# Fitting an antibody to a bacterial lipoyl-binding domain

An acidic protein surface poses a chemical problem: its carboxylates are well solvated, and a binder that covers them must replace the water they lose while also fitting the nonpolar patches between them. The target here, a bacterial lipoyl-binding domain-containing protein, presents such a surface to an antibody Fv. Every structure and effect described is computed, not measured.

Target sequence: MGKIEIYLPAMGEGVIEATITKWLVSEGGEVEEDEPVVEVATDKVDTEIPAPASGILKNIAFGEGEVPKVGDILAYIESDAIEKS

Starting Fv: VH: DVQLQESGPSLVKPSQTLSLTCSVTGDSSSRRFRSWIRKFPGNRLEYMGYVNPKGEPIYNPSLKSRISITRDTSKNQYYLDLNSVTTEDTATYYCANHPPTYWGQGTLVTVSA VL: DIVLTQSPATLSVTPGNSVSLSCRASQSVFGYLHWYQQKSHESPRLLIKYATIRESGIPSRFRGRGRGTRFRLSINSVETEDFGMYFCQQSFSEPLTFGGGTKLEIK

Here is the predicted structure of the unmutated complex.
């Protein structure tokens, strides 16, 4: 069983954090690669963060209304199909 | 399974608008990110921008004054417009998902008088 | 913009030998670094996603490692179909950027 981190990416020049506005997938929910998993808002743009792989969303670290910083881990995707090289 | 196909003119004159269409088959979801990428002669790749699932575009700042990316969800099509082209815009243009894990076949657009 | 510097620019190898390609980022991209192969007249093909995860259908001789600013793609026992261009690409910071590429060619 492999894991991959979902980080809060830098969504534009000067963006250092984002507010979690809505988790589109619940803890333990199945996701497909590229499916949006969480909506975030910044002072520049509101957007969604896609799943990096198919699998199960686990270990949500920030709930709705919380404000992670760029580079924080938001959650993980776990899957038997994740093959680390 | 999912296929992305670029279409549009292969020759555009300087100062005109380059317009391309990306048609998507094998994926009926409108909740996808789609992006445009181009490859210049000499193997340099440039990420041009994308649209998010809400249809909002995010552009490479180097192109922001000239680029427009839009979509028509009923046709599952994505559009690229690049205004005021010069010969330096000659490239192979690709549509892809975002981040670009799978790509269309690409279409060469030559900008020449 | 995050600059990705790939080295070497060209790598000549005899089939059967192993190679390692380098990608260095100007600032941390954490694990959000991807590797593509592009052969003549073809679209880029994803090999490794998120630094270390092999894409489905990619032979096990392709391996990725790294995190932060330093990344490597290894190809063990290069086969004749492996010749072509290799690009790294980061998806951590907008705008997304590509490396300049490494050409893998027959020695």
């Amino acid at each position: 069983m492999g894991k991959i981190e979902i980080y809060l990416p830098a969504m534009g020049e000067g963006v250092i954090e984002a507010t979690i506005t809505k988790w589109l997938v619940s803890e333990g929910g199945e996701v497909e690669e590229d499916e949006p998993v969480v909506e975030v808002a910044t002072d520049k743009v509101d957007t969604e963060i896609p799943a990096p792989a198919s699998g199960i969303l686990k270990n949500i670290a920030f709930g709705e209304g919380e404000v992670p910083k760029v580079g924080d881990i938001l959650a993980y995707i776990e899957s038997d199909a994740i093959e680390k090289s | 399974d999912v296929q992305l196909q670029e279409s549009g003119p292969s020759l555009v004159k300087p100062s005109q608008t380059l317009s391309l269409t990306c048609s998507v088959t094998g994926d009926s979801s409108s909740r996808r990110f789609r992006s445009w990428i181009r490859k210049f002669p000499g193997n340099r790749l440039e990420y041009m921008g994308y649209v998010n699932p809400k249809g909002e575009p995010i552009y490479n700042p180097s192109l922001k004054s000239r680029i427009s990316i839009t979509r028509d969800t009923s046709k599952n099509q994505y559009y690229l417009d690049l205004n005021s082209v010069t010969t330096e815009d000659t490239a192979t243009y690709y549509c892809a998902n975002h981040p670009p894990t799978y790509w269309g076949q690409g279409t060469l657009v030559t900008v020449s008088a | 913009d995050i600059v990705l510097t790939q080295s070497p620019a060209t790598l000549s190898v005899t089939p059967g030998n192993s190679v390692s390609l380098s990608c260095r980022a100007s600032q941390s991209v954490f694990g959000y670094l991807h590797w593509y192969q592009q052969k003549s007249h073809e679209s880029p093909r994803l090999l490794i996603k998120y630094a270390t995860i092999r894409e489905s259908g990619i032979p096990s001789r392709f391996r990725g490692r790294g995190r932060g600013t330093r990344f490597r793609l290894s190809i063990n026992s290069v086969e004749t179909e492996d010749f072509g261009m290799y690009f790294c690409q980061q998806s951590f910071s907008e705008p997304l950027t590509f490396g300049g590429g490494t050409k893998l060619e027959i020695k």

Numbering is sequential along each chain. Residues marked heavy or light belong to the antibody, and all others to the target. Each variant is built on and compared with the current lead, initially the starting Fv.

## Light p.Phe30Gln + p.Phe92His

Were the binder to take on these replacements, the predicted result would be a loss of binding. In the lead, light Phe30 (CDR-L1) rests against Tyr7 and Gly71, while light Phe92 (CDR-L3) covers Pro9, Val70 and Gly71. The variant has no reliable pose. More polar side chains probably suit this nonpolar patch poorly, though neither replacement is isolated.

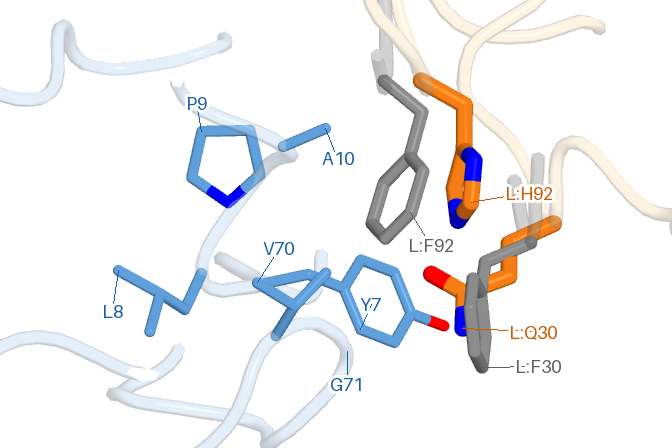
Light p.Phe30Gln + p.Phe92His near Tyr7, Pro9, Val70 and Gly71, with old side chains gray, new ones orange and target residues blue. Only one of the repeated predictions is pictured each time, with dashes for its possible hydrogen bonds; a bond that most other predictions lack is treated as absent in the text.

## Heavy p.Pro53Lys + p.Asn97Leu and light p.Arg54Leu

When these are introduced, the modelled complex is weaker. Heavy Pro53 (CDR-H2) lies against Pro36 and Glu48, heavy Asn97 (CDR-H3) hydrogen-bonds to Asp34, and light Arg54 (CDR-L2) pairs its backbone with that of Glu83. Leucine cannot reproduce the asparagine's side-chain bonding, but the variant's placement is too uncertain to identify a cause.

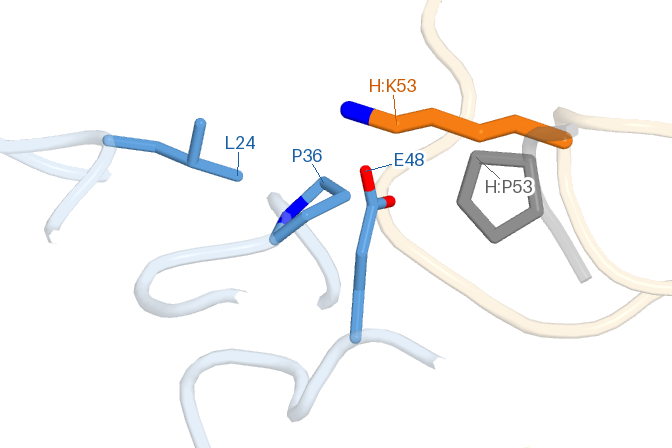
Heavy p.Pro53Lys, overlaid on the earlier pose, near Leu24, Pro36 and Glu48.

## Light p.Pro95Phe

Predicted affinity declines from the current lead. Light Pro95 (CDR-L3) has no steady target contact, and the variant yields no dependable pose, so contacts do not explain the loss. Removing proline's backbone constraint may alter the loop.

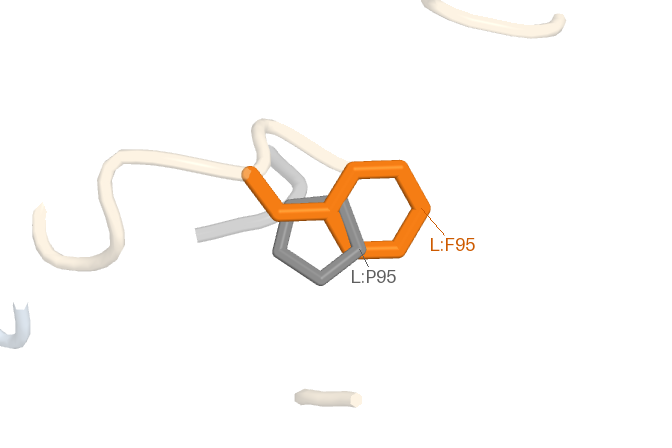
Light p.Pro95Phe, with no target residue close enough to draw.

## Heavy p.Tyr102Arg and light p.Tyr32Asp

With this pair, the expected result is a large loss of binding. Heavy Tyr102 (CDR-H3) only grazes Asp34, whereas light Tyr32 (CDR-L1) packs against Tyr7 and hydrogen-bonds to its backbone. No trustworthy pose emerges. Aspartate removes a ring and puts negative charge near Glu5, a plausible but unisolated cause.

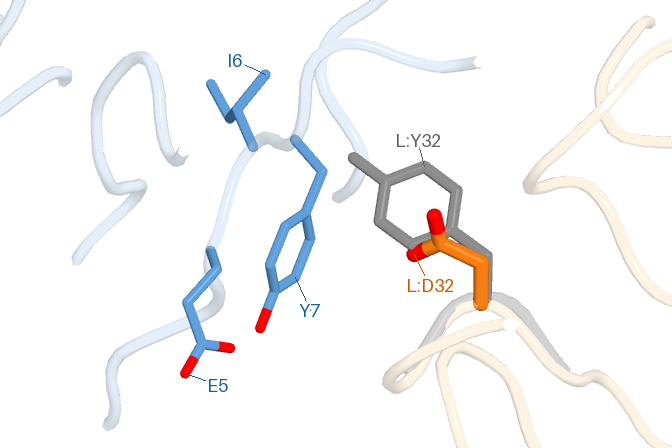
Light p.Tyr32Asp, overlaid on the earlier pose, beside Glu5, Ile6 and Tyr7.

## Heavy p.Asn52Gln + p.Pro99Ser

When these are introduced, the predicted complex is much tighter, and the variant becomes the current lead. Heavy Asn52 (CDR-H2) hydrogen-bonds to Thr47; the longer glutamine instead reaches the backbone of Asp46 and Glu48. Heavy position 99 (CDR-H3) trades a glancing contact with Pro50 for one with Asp34.

Heavy Phe33 gains Pro36 and the heavy Lys54 backbone bonds to Glu48, although heavy Asn97 releases Asp34. A better fit along the target's strand seems likely, but the credit belongs to the pair.

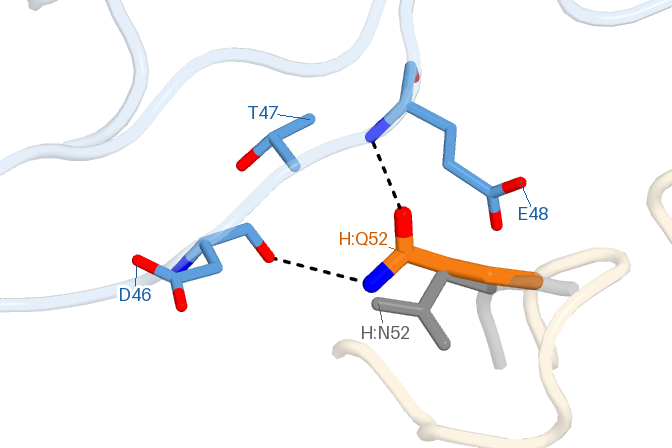
Heavy p.Asn52Gln beside Asp46, Thr47 and Glu48.

## Heavy p.Thr101Tyr and light p.Gly31Asp

Computed affinity improves on the current lead, and both replacements are kept. Heavy position 101 (CDR-H3) makes no steady contact with either side chain. Light Gly31 (CDR-L1) has none either, and its aspartate replacement sits near Glu5, where repulsion would be expected. Light Arg54 regains a backbone bond to Glu83 while light Tyr32 loses one to Glu5. These contacts leave the gain unexplained.

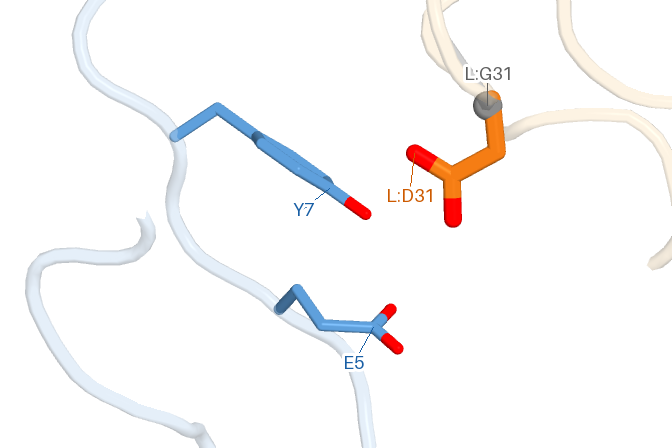
Light p.Gly31Asp near Glu5 and Tyr7.

## Heavy p.Phe33Gln + p.Tyr102Lys and light p.Thr52Lys

Adopting these would bring a large predicted loss of binding. Heavy Phe33 (CDR-H1) spans Pro36, Glu48 and Pro50; glutamine offers only a hydrogen bond to the Glu48 backbone. Heavy position 102 exchanges a hydrogen bond to Glu33 for a salt bridge. Light Thr52 (CDR-L2) holds Ser85 through backbone bonds, which vanish with lysine. Heavy Pro53 also loses its packing. The new polar contacts apparently cannot repay these combined losses.

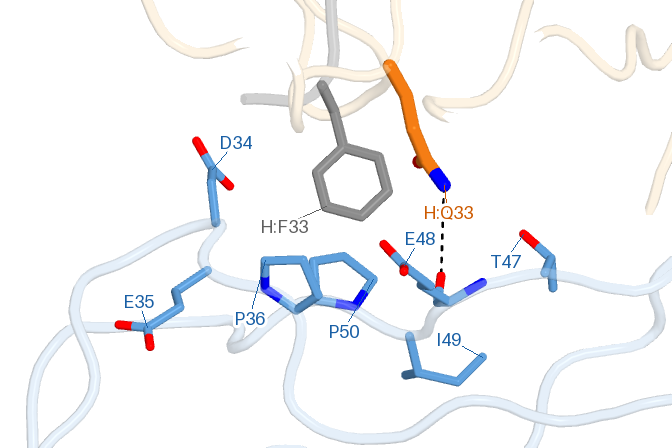
Heavy p.Phe33Gln among Asp34, Pro36, Glu48 and Pro50.

## Heavy p.Pro53Met and light p.Arg54Tyr

With these in place, the modelled complex is weaker. Methionine abandons heavy Pro53's contacts with Pro36 and Glu48. At light position 54, tyrosine keeps the backbone bond and lies along Glu83, Lys84 and Ser85, but forfeits arginine's salt bridge to Glu83. Either loss could matter.

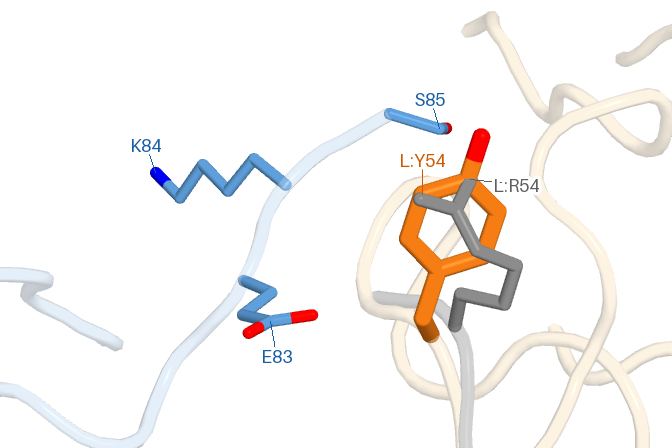
Light p.Arg54Tyr alongside Glu83, Lys84 and Ser85.

## Heavy p.Pro53Tyr

Predicted affinity falls far below the current lead. Tyrosine retains neither of proline's contacts, heavy Lys54 loses Glu48, and heavy Arg32 loses its salt bridge to Glu32. This lone replacement suggests that a bulky ring fits poorly here and disturbs its neighbours.

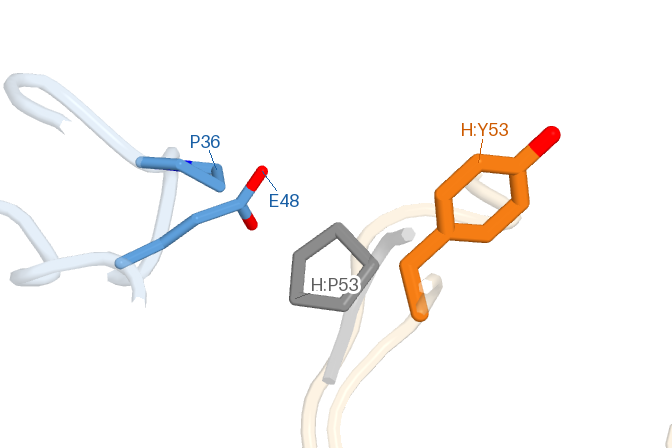
Heavy p.Pro53Tyr near Pro36 and Glu48.

## Heavy p.Tyr102Asp and light p.Tyr32Asp

Were the binder to acquire both, a large loss of binding would be expected. The lead's tyrosines engage Glu33 and Tyr7, respectively, and the variant cannot be placed with confidence. Both aspartates would face acidic surroundings. Light p.Tyr32Asp has now accompanied large losses with either charge at heavy position 102, but that tyrosine is missing each time too.

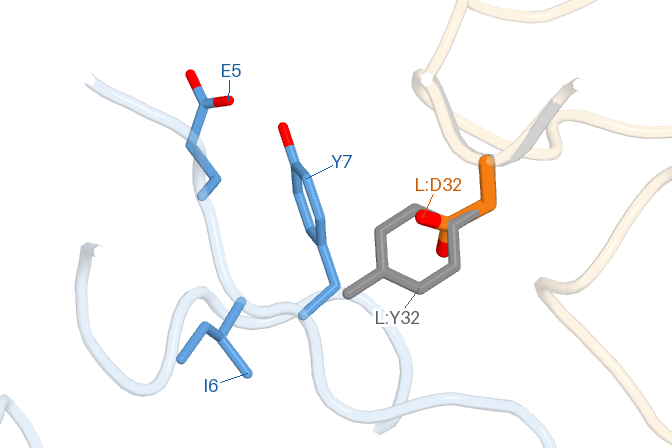
Light p.Tyr32Asp, superimposed on the earlier pose, near Glu5, Ile6 and Tyr7.

## Light p.Pro95Phe

When this is introduced, the predicted complex is tighter, giving a new lead. Phenylalanine settles against Gly12, which proline does not hold, and light Phe92 extends its packing to Tyr7 and Ala10. Some hydrogen bonds disappear, including heavy Tyr102's to Glu33. Glycine leaves backbone exposed for a ring to cover, yet the same replacement weakened the modelled starting complex. Its benefit evidently depends on the intervening replacements.

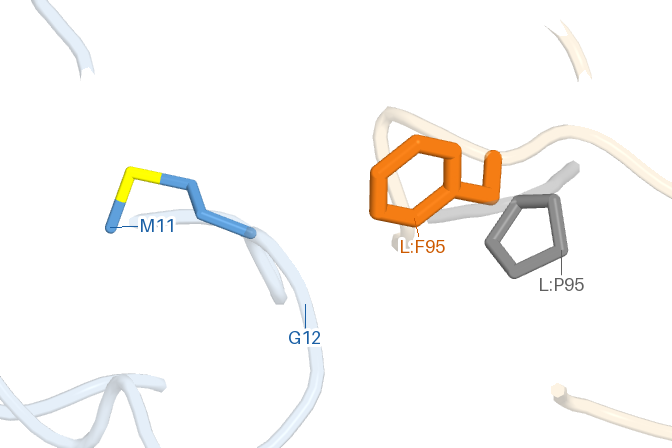
Light p.Pro95Phe beside Met11 and Gly12.

## Heavy p.Tyr101Ile and light p.Thr52Ser + p.Arg54Lys

Computed affinity rises above the current lead, and all three are carried forward. Light Ser52 preserves the backbone bonds to Ser85 and adds contact with Lys84. Light Lys54 merely brushes Glu83, giving up the salt bridge. Heavy Ile101, like the tyrosine, has no steady partner, but nearby heavy His98 bonds to Asp34, heavy Pro100 meets Glu33, and heavy Tyr102 recovers its bond to Glu33. CDR-H3 may be better seated, though no single replacement can claim the gain.

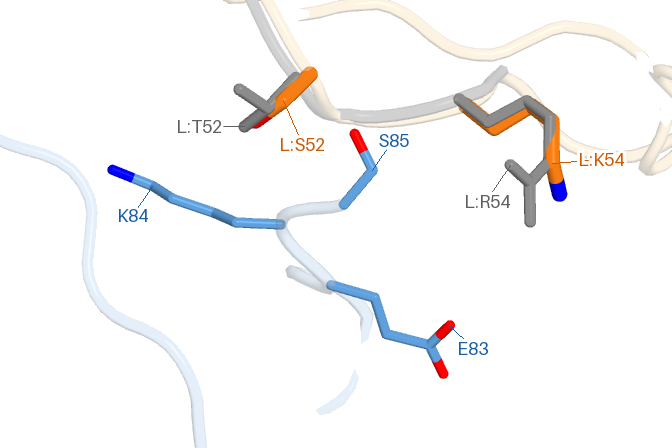
Light p.Thr52Ser + p.Arg54Lys along Glu83, Lys84 and Ser85.

## Heavy p.Pro53Leu and light p.Phe95Lys

Taking on this pair would cause a large predicted loss of binding. Heavy Leu53 still touches Pro36 but swaps packing on Glu48 for a backbone hydrogen bond. Light Lys95 loses the ring's contact with Gly12. Reduced packing at either site could be responsible.

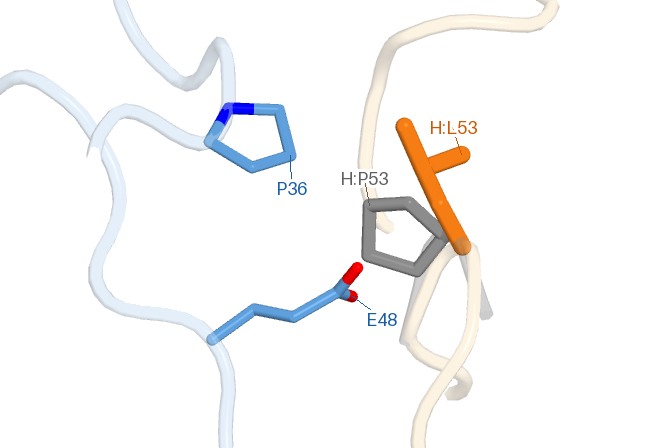
Heavy p.Pro53Leu near Pro36 and Glu48.

## Light p.Phe92Leu

Once this is introduced, the modelled complex is weaker. Leucine keeps Tyr7 and the backbone bond to Ala10, but no longer packs against Pro9, Ala10, Val70 or Gly71. New hydrogen bonds from light Tyr32 and light Tyr50 do not compensate. Hydrophobicity alone seems insufficient without phenylalanine's breadth.

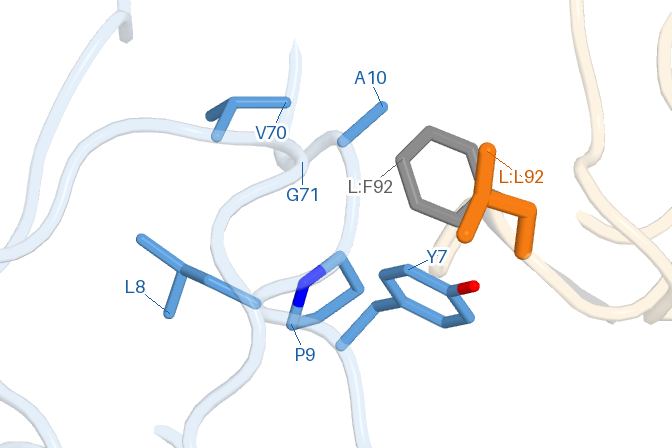
Light p.Phe92Leu among Tyr7, Pro9, Ala10, Val70 and Gly71.

## Heavy p.Pro53Thr and light p.Ser52Gly

Predicted affinity shows little departure from the current lead, which stays. Compact heavy Thr53 preserves packing on Pro36 and Glu48 and adds hydrogen bonding to Glu48. Light Gly52 releases Lys84 and Ser85, only skimming Glu83. A gain and a loss may cancel, or both replacements may be neutral.

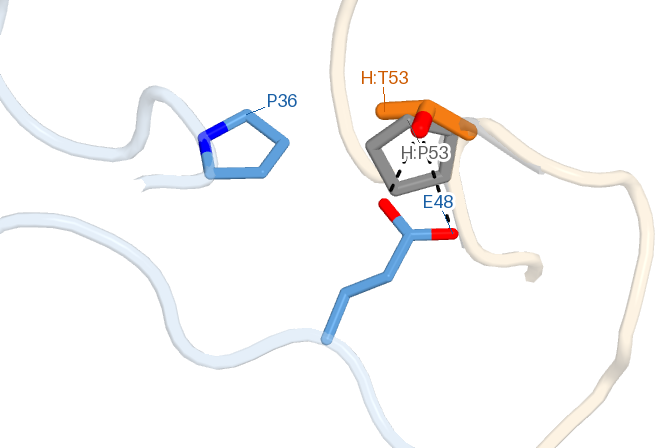
Heavy p.Pro53Thr beside Pro36 and Glu48.

## The resulting design

The best design carries heavy p.Asn52Gln + p.Pro99Ser + p.Thr101Ile and light p.Gly31Asp + p.Thr52Ser + p.Arg54Lys + p.Pro95Phe. It has a confidently modelled interface and is predicted to bind far better than the start.

Final Fv: VH: DVQLQESGPSLVKPSQTLSLTCSVTGDSSSRRFRSWIRKFPGNRLEYMGYVQPKGEPIYNPSLKSRISITRDTSKNQYYLDLNSVTTEDTATYYCANHSPIYWGQGTLVTVSA VL: DIVLTQSPATLSVTPGNSVSLSCRASQSVFDYLHWYQQKSHESPRLLIKYASIKESGIPSRFRGRGRGTRFRLSINSVETEDFGMYFCQQSFSEFLTFGGGTKLEIK

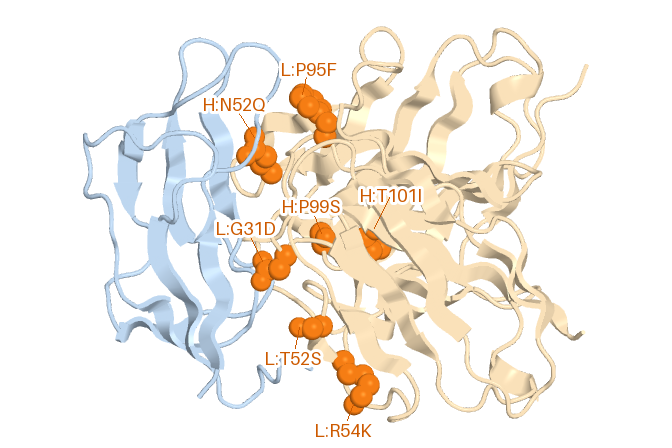
The whole final complex, with the target pale blue, the binder pale orange and side chains that differ from the start as orange spheres.

## What this target wants

The predictions favor aromatic cover over the patch around Tyr7, Pro9 and Val70, most clearly from light Phe92, accompanied by light Phe30 and light Tyr32. Light Phe95 extends that cover to Gly12, but helps only in the later background.

Around Pro36 and Glu48, they favor heavy Phe33, a compact proline or perhaps threonine at heavy position 53, and heavy Gln52, introduced together with heavy Ser99. The acidic loop from Glu32 to Asp34 is met by salt bridges from heavy Arg32 and light Lys49 and hydrogen bonds from heavy Asn97, heavy His98 and heavy Tyr102. Serine or threonine at light position 52 maintains backbone pairing with Ser85.

The predictions discourage bulk at heavy position 53 and, on evidence from combined replacements, trading interface rings for polar or charged side chains. Charge alone is a poor guide: one variant gains a salt bridge and fares much worse, while another surrenders one and improves.